Client: How can a binder cover a site that mixes oily leucines and aromatic rings with charged arginines? My target is the DUF7513 domain-containing protein from Halogeometricum borinquense.

Target: MSLLEKYLAGFQLRSRKPTFEPGTRVSVFITGQDGTDLVARVGDSKIRITDAPVEYLNDRVLVEIDEFDDNDHVAEGTFIEKVGESSF

Starting minibinder: HNHFELNKVEMYALLPMLMKVIPYLKSKGVSEKKLKMLYELYREMIEGVKKGDEEEFENALDQFIDIVEEAEKEIEQQ

Consultant: It must bury the nonpolar groups without stranding the charges. Binder helix 1 covers target L3, Y7, L8 and F11, helix 2 crosses target F29, and helix 3 meets target L4, R16 and R41. All structures and binding changes here are computed predictions, not laboratory measurements.

Client: What about L to F at position 18 and K to F at position 33?

Consultant: Binder L18 touches target L8, and binder K33 target N58. Predicted affinity decreases. Position 33 keeps its partner, but 18 loses its own and helix 1 loses contacts with target Y7, perhaps because the ring fits badly.

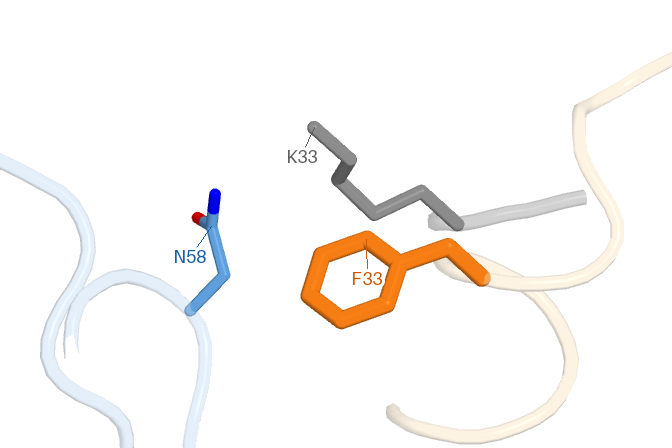
K to F at position 33 beside target N58, with the old side chain gray, the new orange and the target blue. The close-ups each come from a single predicted structure, whose polar contacts are dashed; the text counts only contacts that most of the models share.

Client: E to F at position 10, K to V at 20 and N to Y at 59?

Consultant: The originals respectively graze target F11, lie against Y7 and brush V42. This variant is a poorer predicted binder. Both rings find nonpolar partners, but the pose shifts and positions 20 and 21 leave target Y7, probably outweighing the gains.

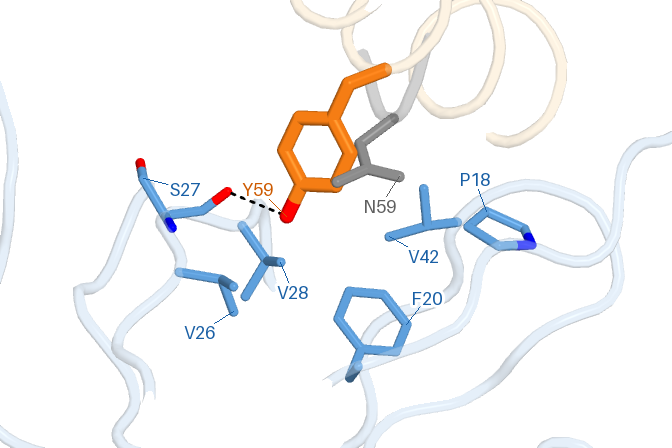
N to Y at position 59 near target F20, S27 and V42.

Client: L to P at position 41 and E to D at 72?

Consultant: Binder L41 rests on target F29; binder E72 hydrogen-bonds to target L3's backbone. Predicted affinity decreases sharply, with no reliable pose. Proline plausibly disrupts helix 2.

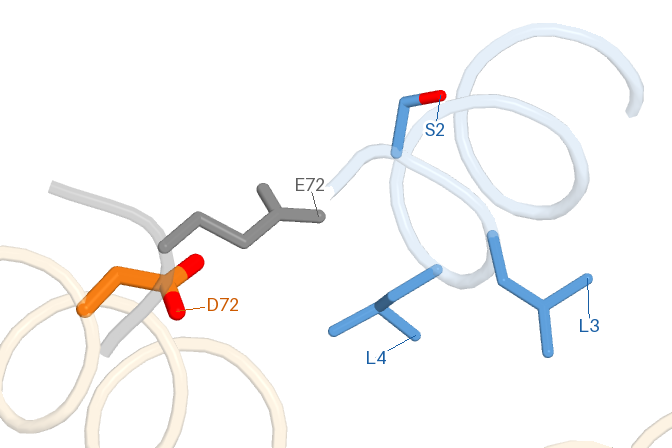
E to D at position 72 near target S2, L3 and L4.

Client: Q to Y at position 63 and I to Y at 65?

Consultant: Binder Q63 hydrogen-bonds to the backbone of target F29 and R41, and binder I65 touches target L4. The result is a far poorer predicted binder, with no trustworthy placement. Two rings may overcrowd this face.

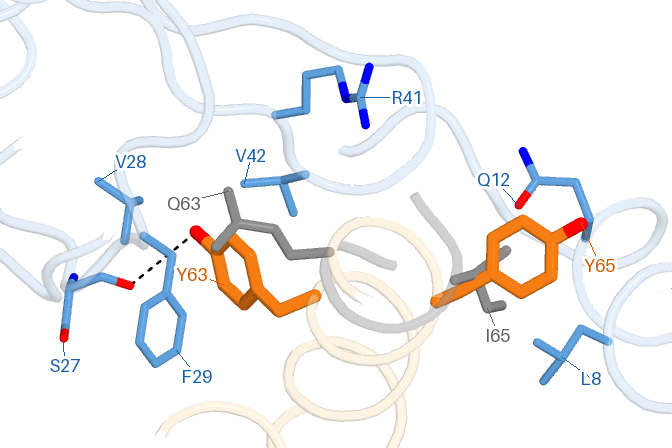
Q to Y at position 63 and I to Y at 65 near target L8, F29 and V42.

Client: K to V at position 33 and E to D at 44?

Consultant: Binder K33 meets target N58, and binder E44 forms a salt bridge with target R60. Predicted affinity is essentially unchanged. Both contacts survive, suggesting shorter side chains suffice.

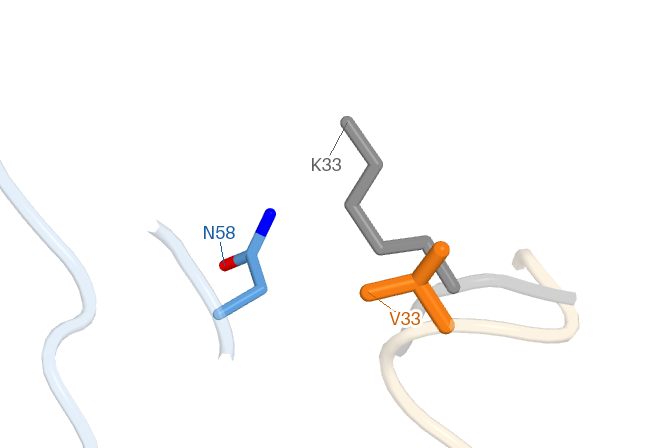
K to V at position 33 beside target N58.

Client: Q to H at position 63 and E to A at 69?

Consultant: Binder Q63 bonds to the target backbone, while binder E69 pairs with target R16 and R41. Predicted affinity decreases steeply, and docking is uncertain. Alanine cannot form salt bridges, and histidine may not reproduce glutamine's hydrogen bonds.

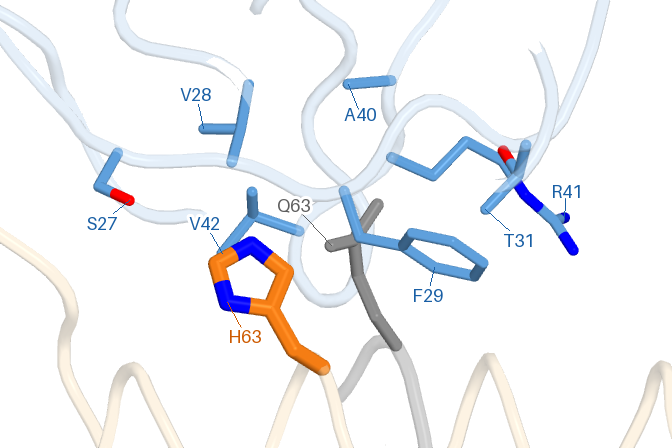
Q to H at position 63 near target F29, R41 and V42.

Client: V to Q at position 21 and E to R at 69?

Consultant: Binder V21 touches target Y7, and binder E69 those same arginines. This is a poorer predicted binder. The pose moves, the glutamine meeting target L4 and the arginine target E5. Helix 1 sheds contacts, possibly because its nonpolar face becomes more polar.

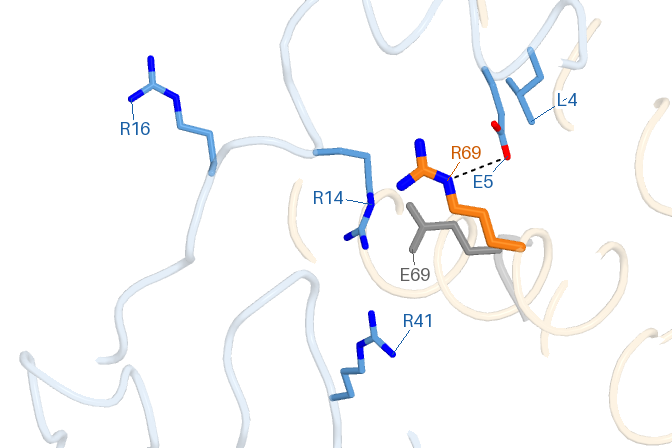
E to R at position 69 near target E5, R16 and R41.

Client: F to V at position 4, L to I at 25 and E to H at 70?

Consultant: The originals contact target L13, L3 and R41, respectively. A large decrease in predicted affinity follows, without a dependable pose. Altered packing or the missing acid could be responsible.

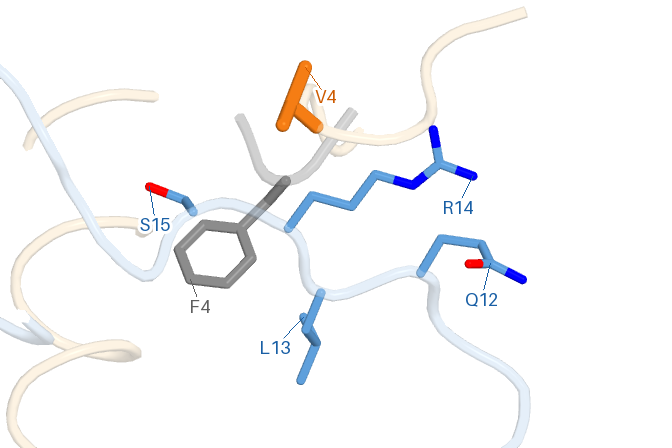
F to V at position 4 near target L13, overlaid on the earlier pose.

Client: D to N at position 66 and V to Y at 68?

Consultant: Binder D66 pairs with target R16 and R41 and bonds to G43's backbone; binder V68 touches target L4. Predicted affinity increases, making this the incumbent. In a shifted pose, asparagine keeps the backbone bond without the salt bridges. Tyrosine covers target L4 and hydrogen-bonds to S2, possibly anchoring helix 3.

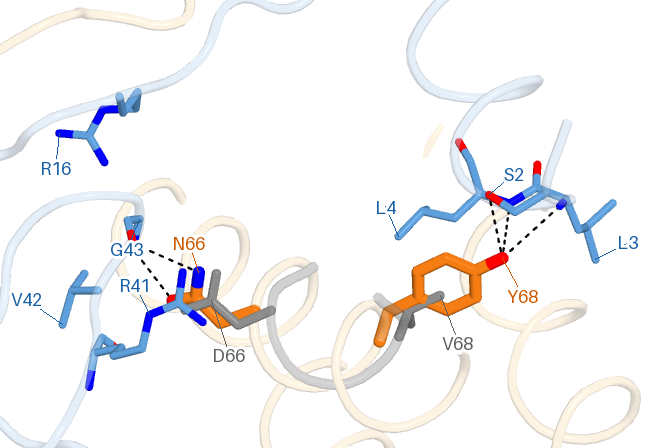
D to N at position 66 and V to Y at 68 near target S2, L4, R41 and G43.

Client: M to S at position 17 and Y to V at 68?

Consultant: Binder M17 covers target Y7 and F11, and binder Y68 target S2 and L4. The variant is a poorer predicted binder. Serine hardly reaches the target and valine loses the hydrogen bond; either could matter.

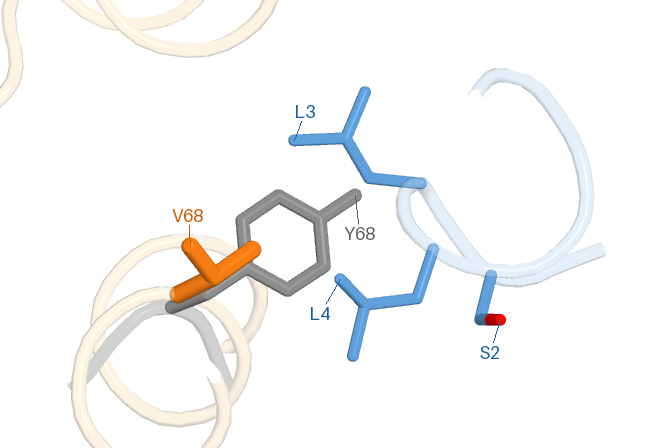
Y to V at position 68 near target S2, L3 and L4.

Client: N to D at position 2, E to A at 40 and E to Q at 58?

Consultant: Binder N2 grazes target R16, binder E40 touches target F29, and binder E58 pairs with target R16. Predicted affinity holds about level, so the incumbent stays. Position 2 loses touch, alanine retains its contact, and glutamine's hydrogen bond apparently substitutes for the salt bridge.

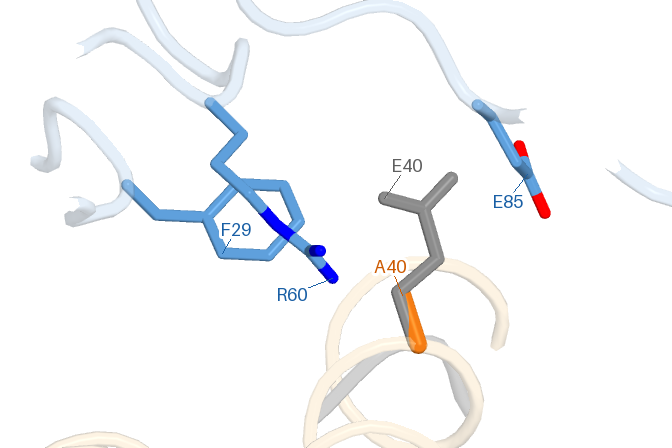
E to A at position 40 near target F29 and R60.

Client: V to F at position 21 and L to Y at 41?

Consultant: Binder V21 sits against target L4 and Y7, and binder L41 against target F29. This makes a much poorer predicted binder, with no convincing pose. One or both sites probably lack room for a ring.

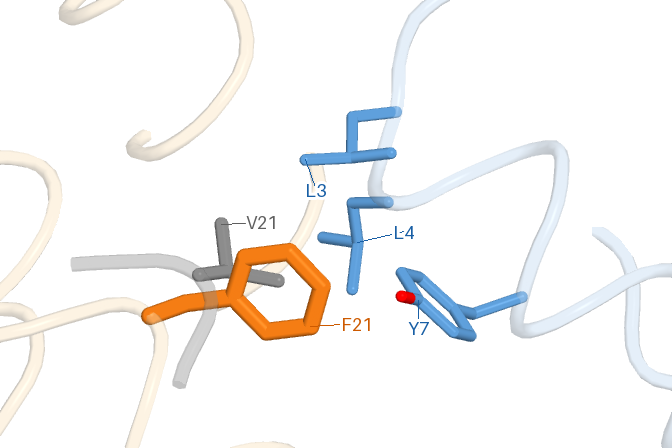
V to F at position 21 near target L3, L4 and Y7.

Client: Y to E at position 24 and E to D at 44?

Consultant: Binder Y24 touches target L3; binder E44 pairs with target R60. We get a better predicted binder and a new incumbent. The pose shifts, with binder D44 and E40 both pairing with target R60, and binder E58 with target R14. These added salt bridges may help, but position 24 has no stable contact, leaving its role unexplained.

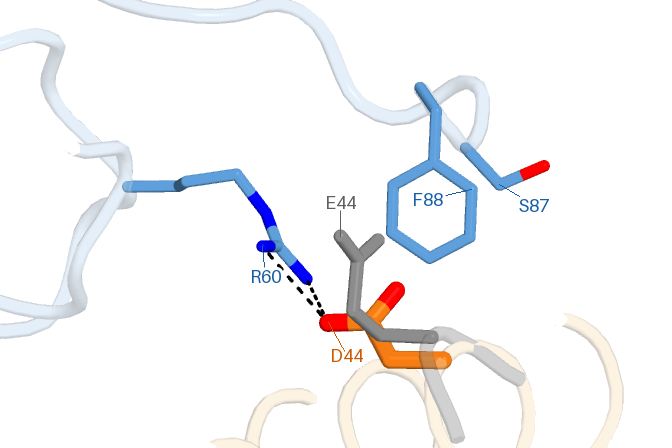
E to D at position 44 near target R60.

Client: E to I at position 40 and Y to V at 68?

Consultant: Binder E40 meets target F29 and R60; binder Y68 currently lacks a steady partner. Predicted affinity decreases. Isoleucine keeps target F29 and valine touches L4, but the shifted pose loses salt bridges to target R60 and R14, a possible cause.

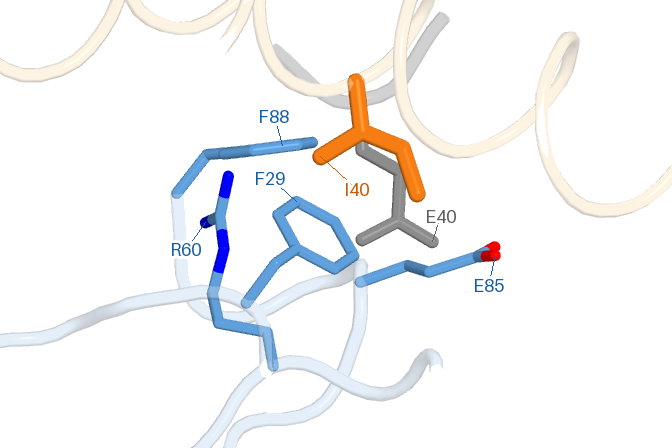
E to I at position 40 near target F29 and R60.

Client: N to Q at position 2 and D to E at 62?

Consultant: Binder N2 has no steady partner; binder D62 pairs with target R14 and R16. Here predicted affinity decreases. Position 2 stays free, glutamate pairs only with target R16, and neighboring hydrogen bonds disappear, suggesting the longer acid disturbs this network.

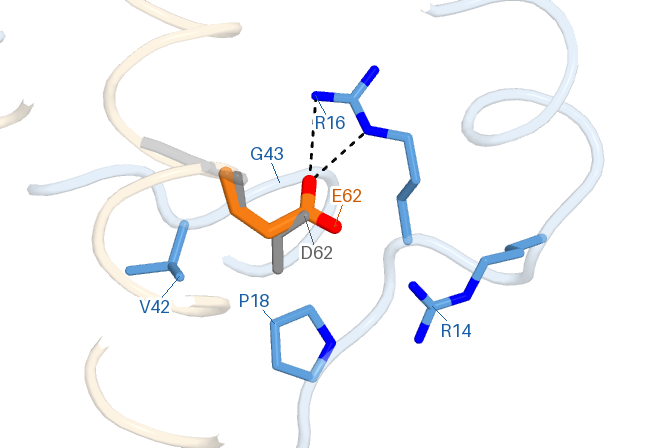
D to E at position 62 near target R14, R16 and V42.

Client: N to E at position 2, L to A at 41 and E to L at 56?

Consultant: Only binder L41 steadily touches the target, at F29. Predicted affinity increases, and the incumbent takes all three replacements. Alanine keeps that contact while the other two remain free. The pose shifts, and binder K34 bonds to target N58 and binder Q63 touches target F29, although some salt bridges go. The smaller side chain may allow closer seating.

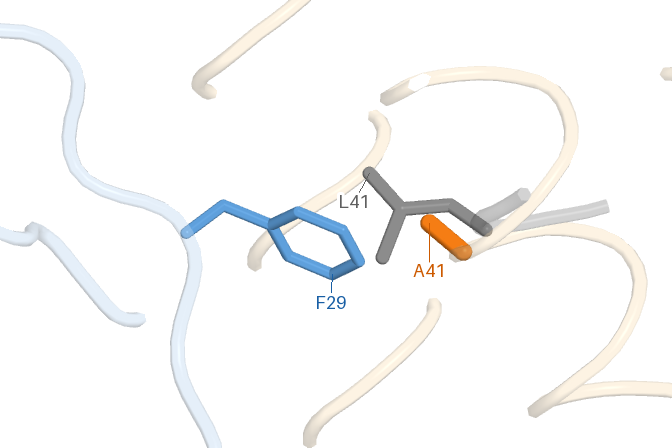
L to A at position 41 beside target F29.

Client: E to I at position 10, V to D at 21 and L to F at 25?

Consultant: The originals respectively graze target F11, touch Y7 and touch L3. The variant is a far poorer predicted binder. Isoleucine gains target F11 and L13, but the other two lose their packing. Aspartate probably suits this nonpolar patch badly.

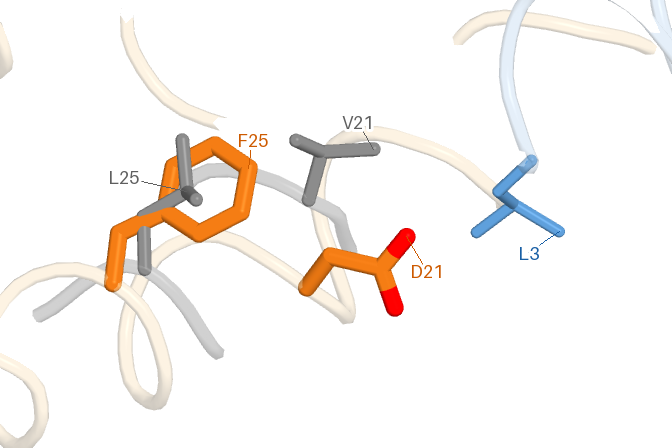
V to D at position 21 and L to F at 25 near target L3, with the old binder overlaid on the new pose.

Client: E to S at position 10, E to Q at 24 and E to A at 40?

Consultant: Binder E10 grazes target F11, and binder E40 touches target F29. Binder E24 now pairs with target K6 and hydrogen-bonds to Y7. Predicted affinity decreases. Serine and alanine touch their respective rings, but glutamine loses both polar interactions, the likeliest cost.

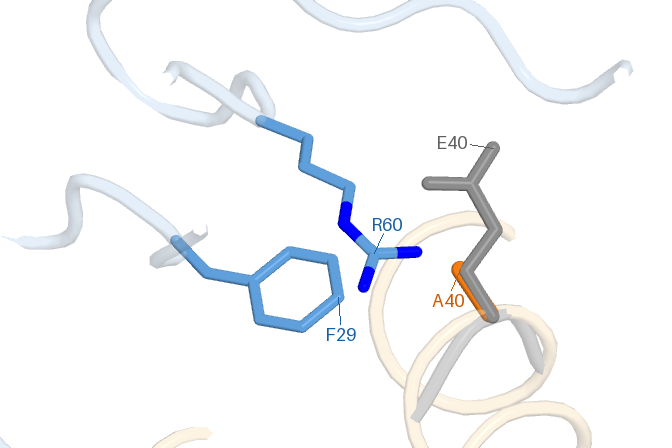
E to A at position 40 near target F29 and R60.

Client: Which design comes out best?

Consultant: The incumbent, carrying E2, E24, A41, D44, L56, N66 and Y68, is a far better predicted binder than the start, with a confidently modelled interface.

Its sequence: HEHFELNKVEMYALLPMLMKVIPELKSKGVSEKKLKMLYEAYRDMIEGVKKGDEELFENALDQFINIYEEAEKEIEQQ

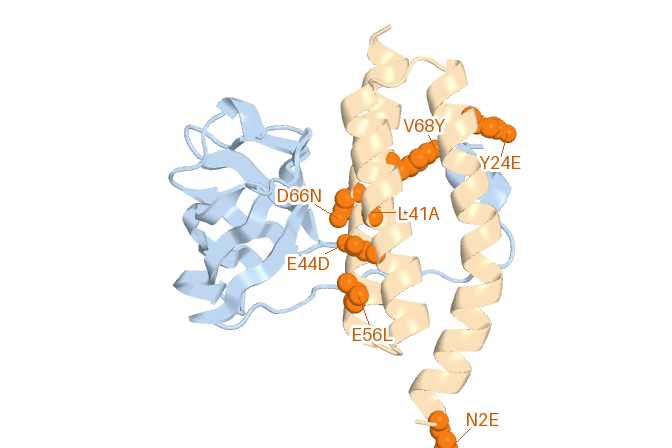
The final complex, with target pale blue, binder pale orange and changed side chains as orange spheres.

Client: So what does this target want?

Consultant: The predictions favor nonpolar binder L14, M17, L18, V21 and L25 over target L3, Y7, L8 and F11, with binder E24 reaching target K6. Around target F29 they favor binder M37, a small A41 and the backbone-bonding Q63. Binder N66 bonds to target G43, and binder Y68 to the backbone of target L3 and L4. Acids at binder positions 44, 62 and 69 complement target R60, R16 and R41.

They disfavor rings at binder positions 21, 41 and 63, proline in helix 2, polar residues at 21, a longer acid at 62 and losing the acid at 69. Since replacements come in groups, each preference remains an inference.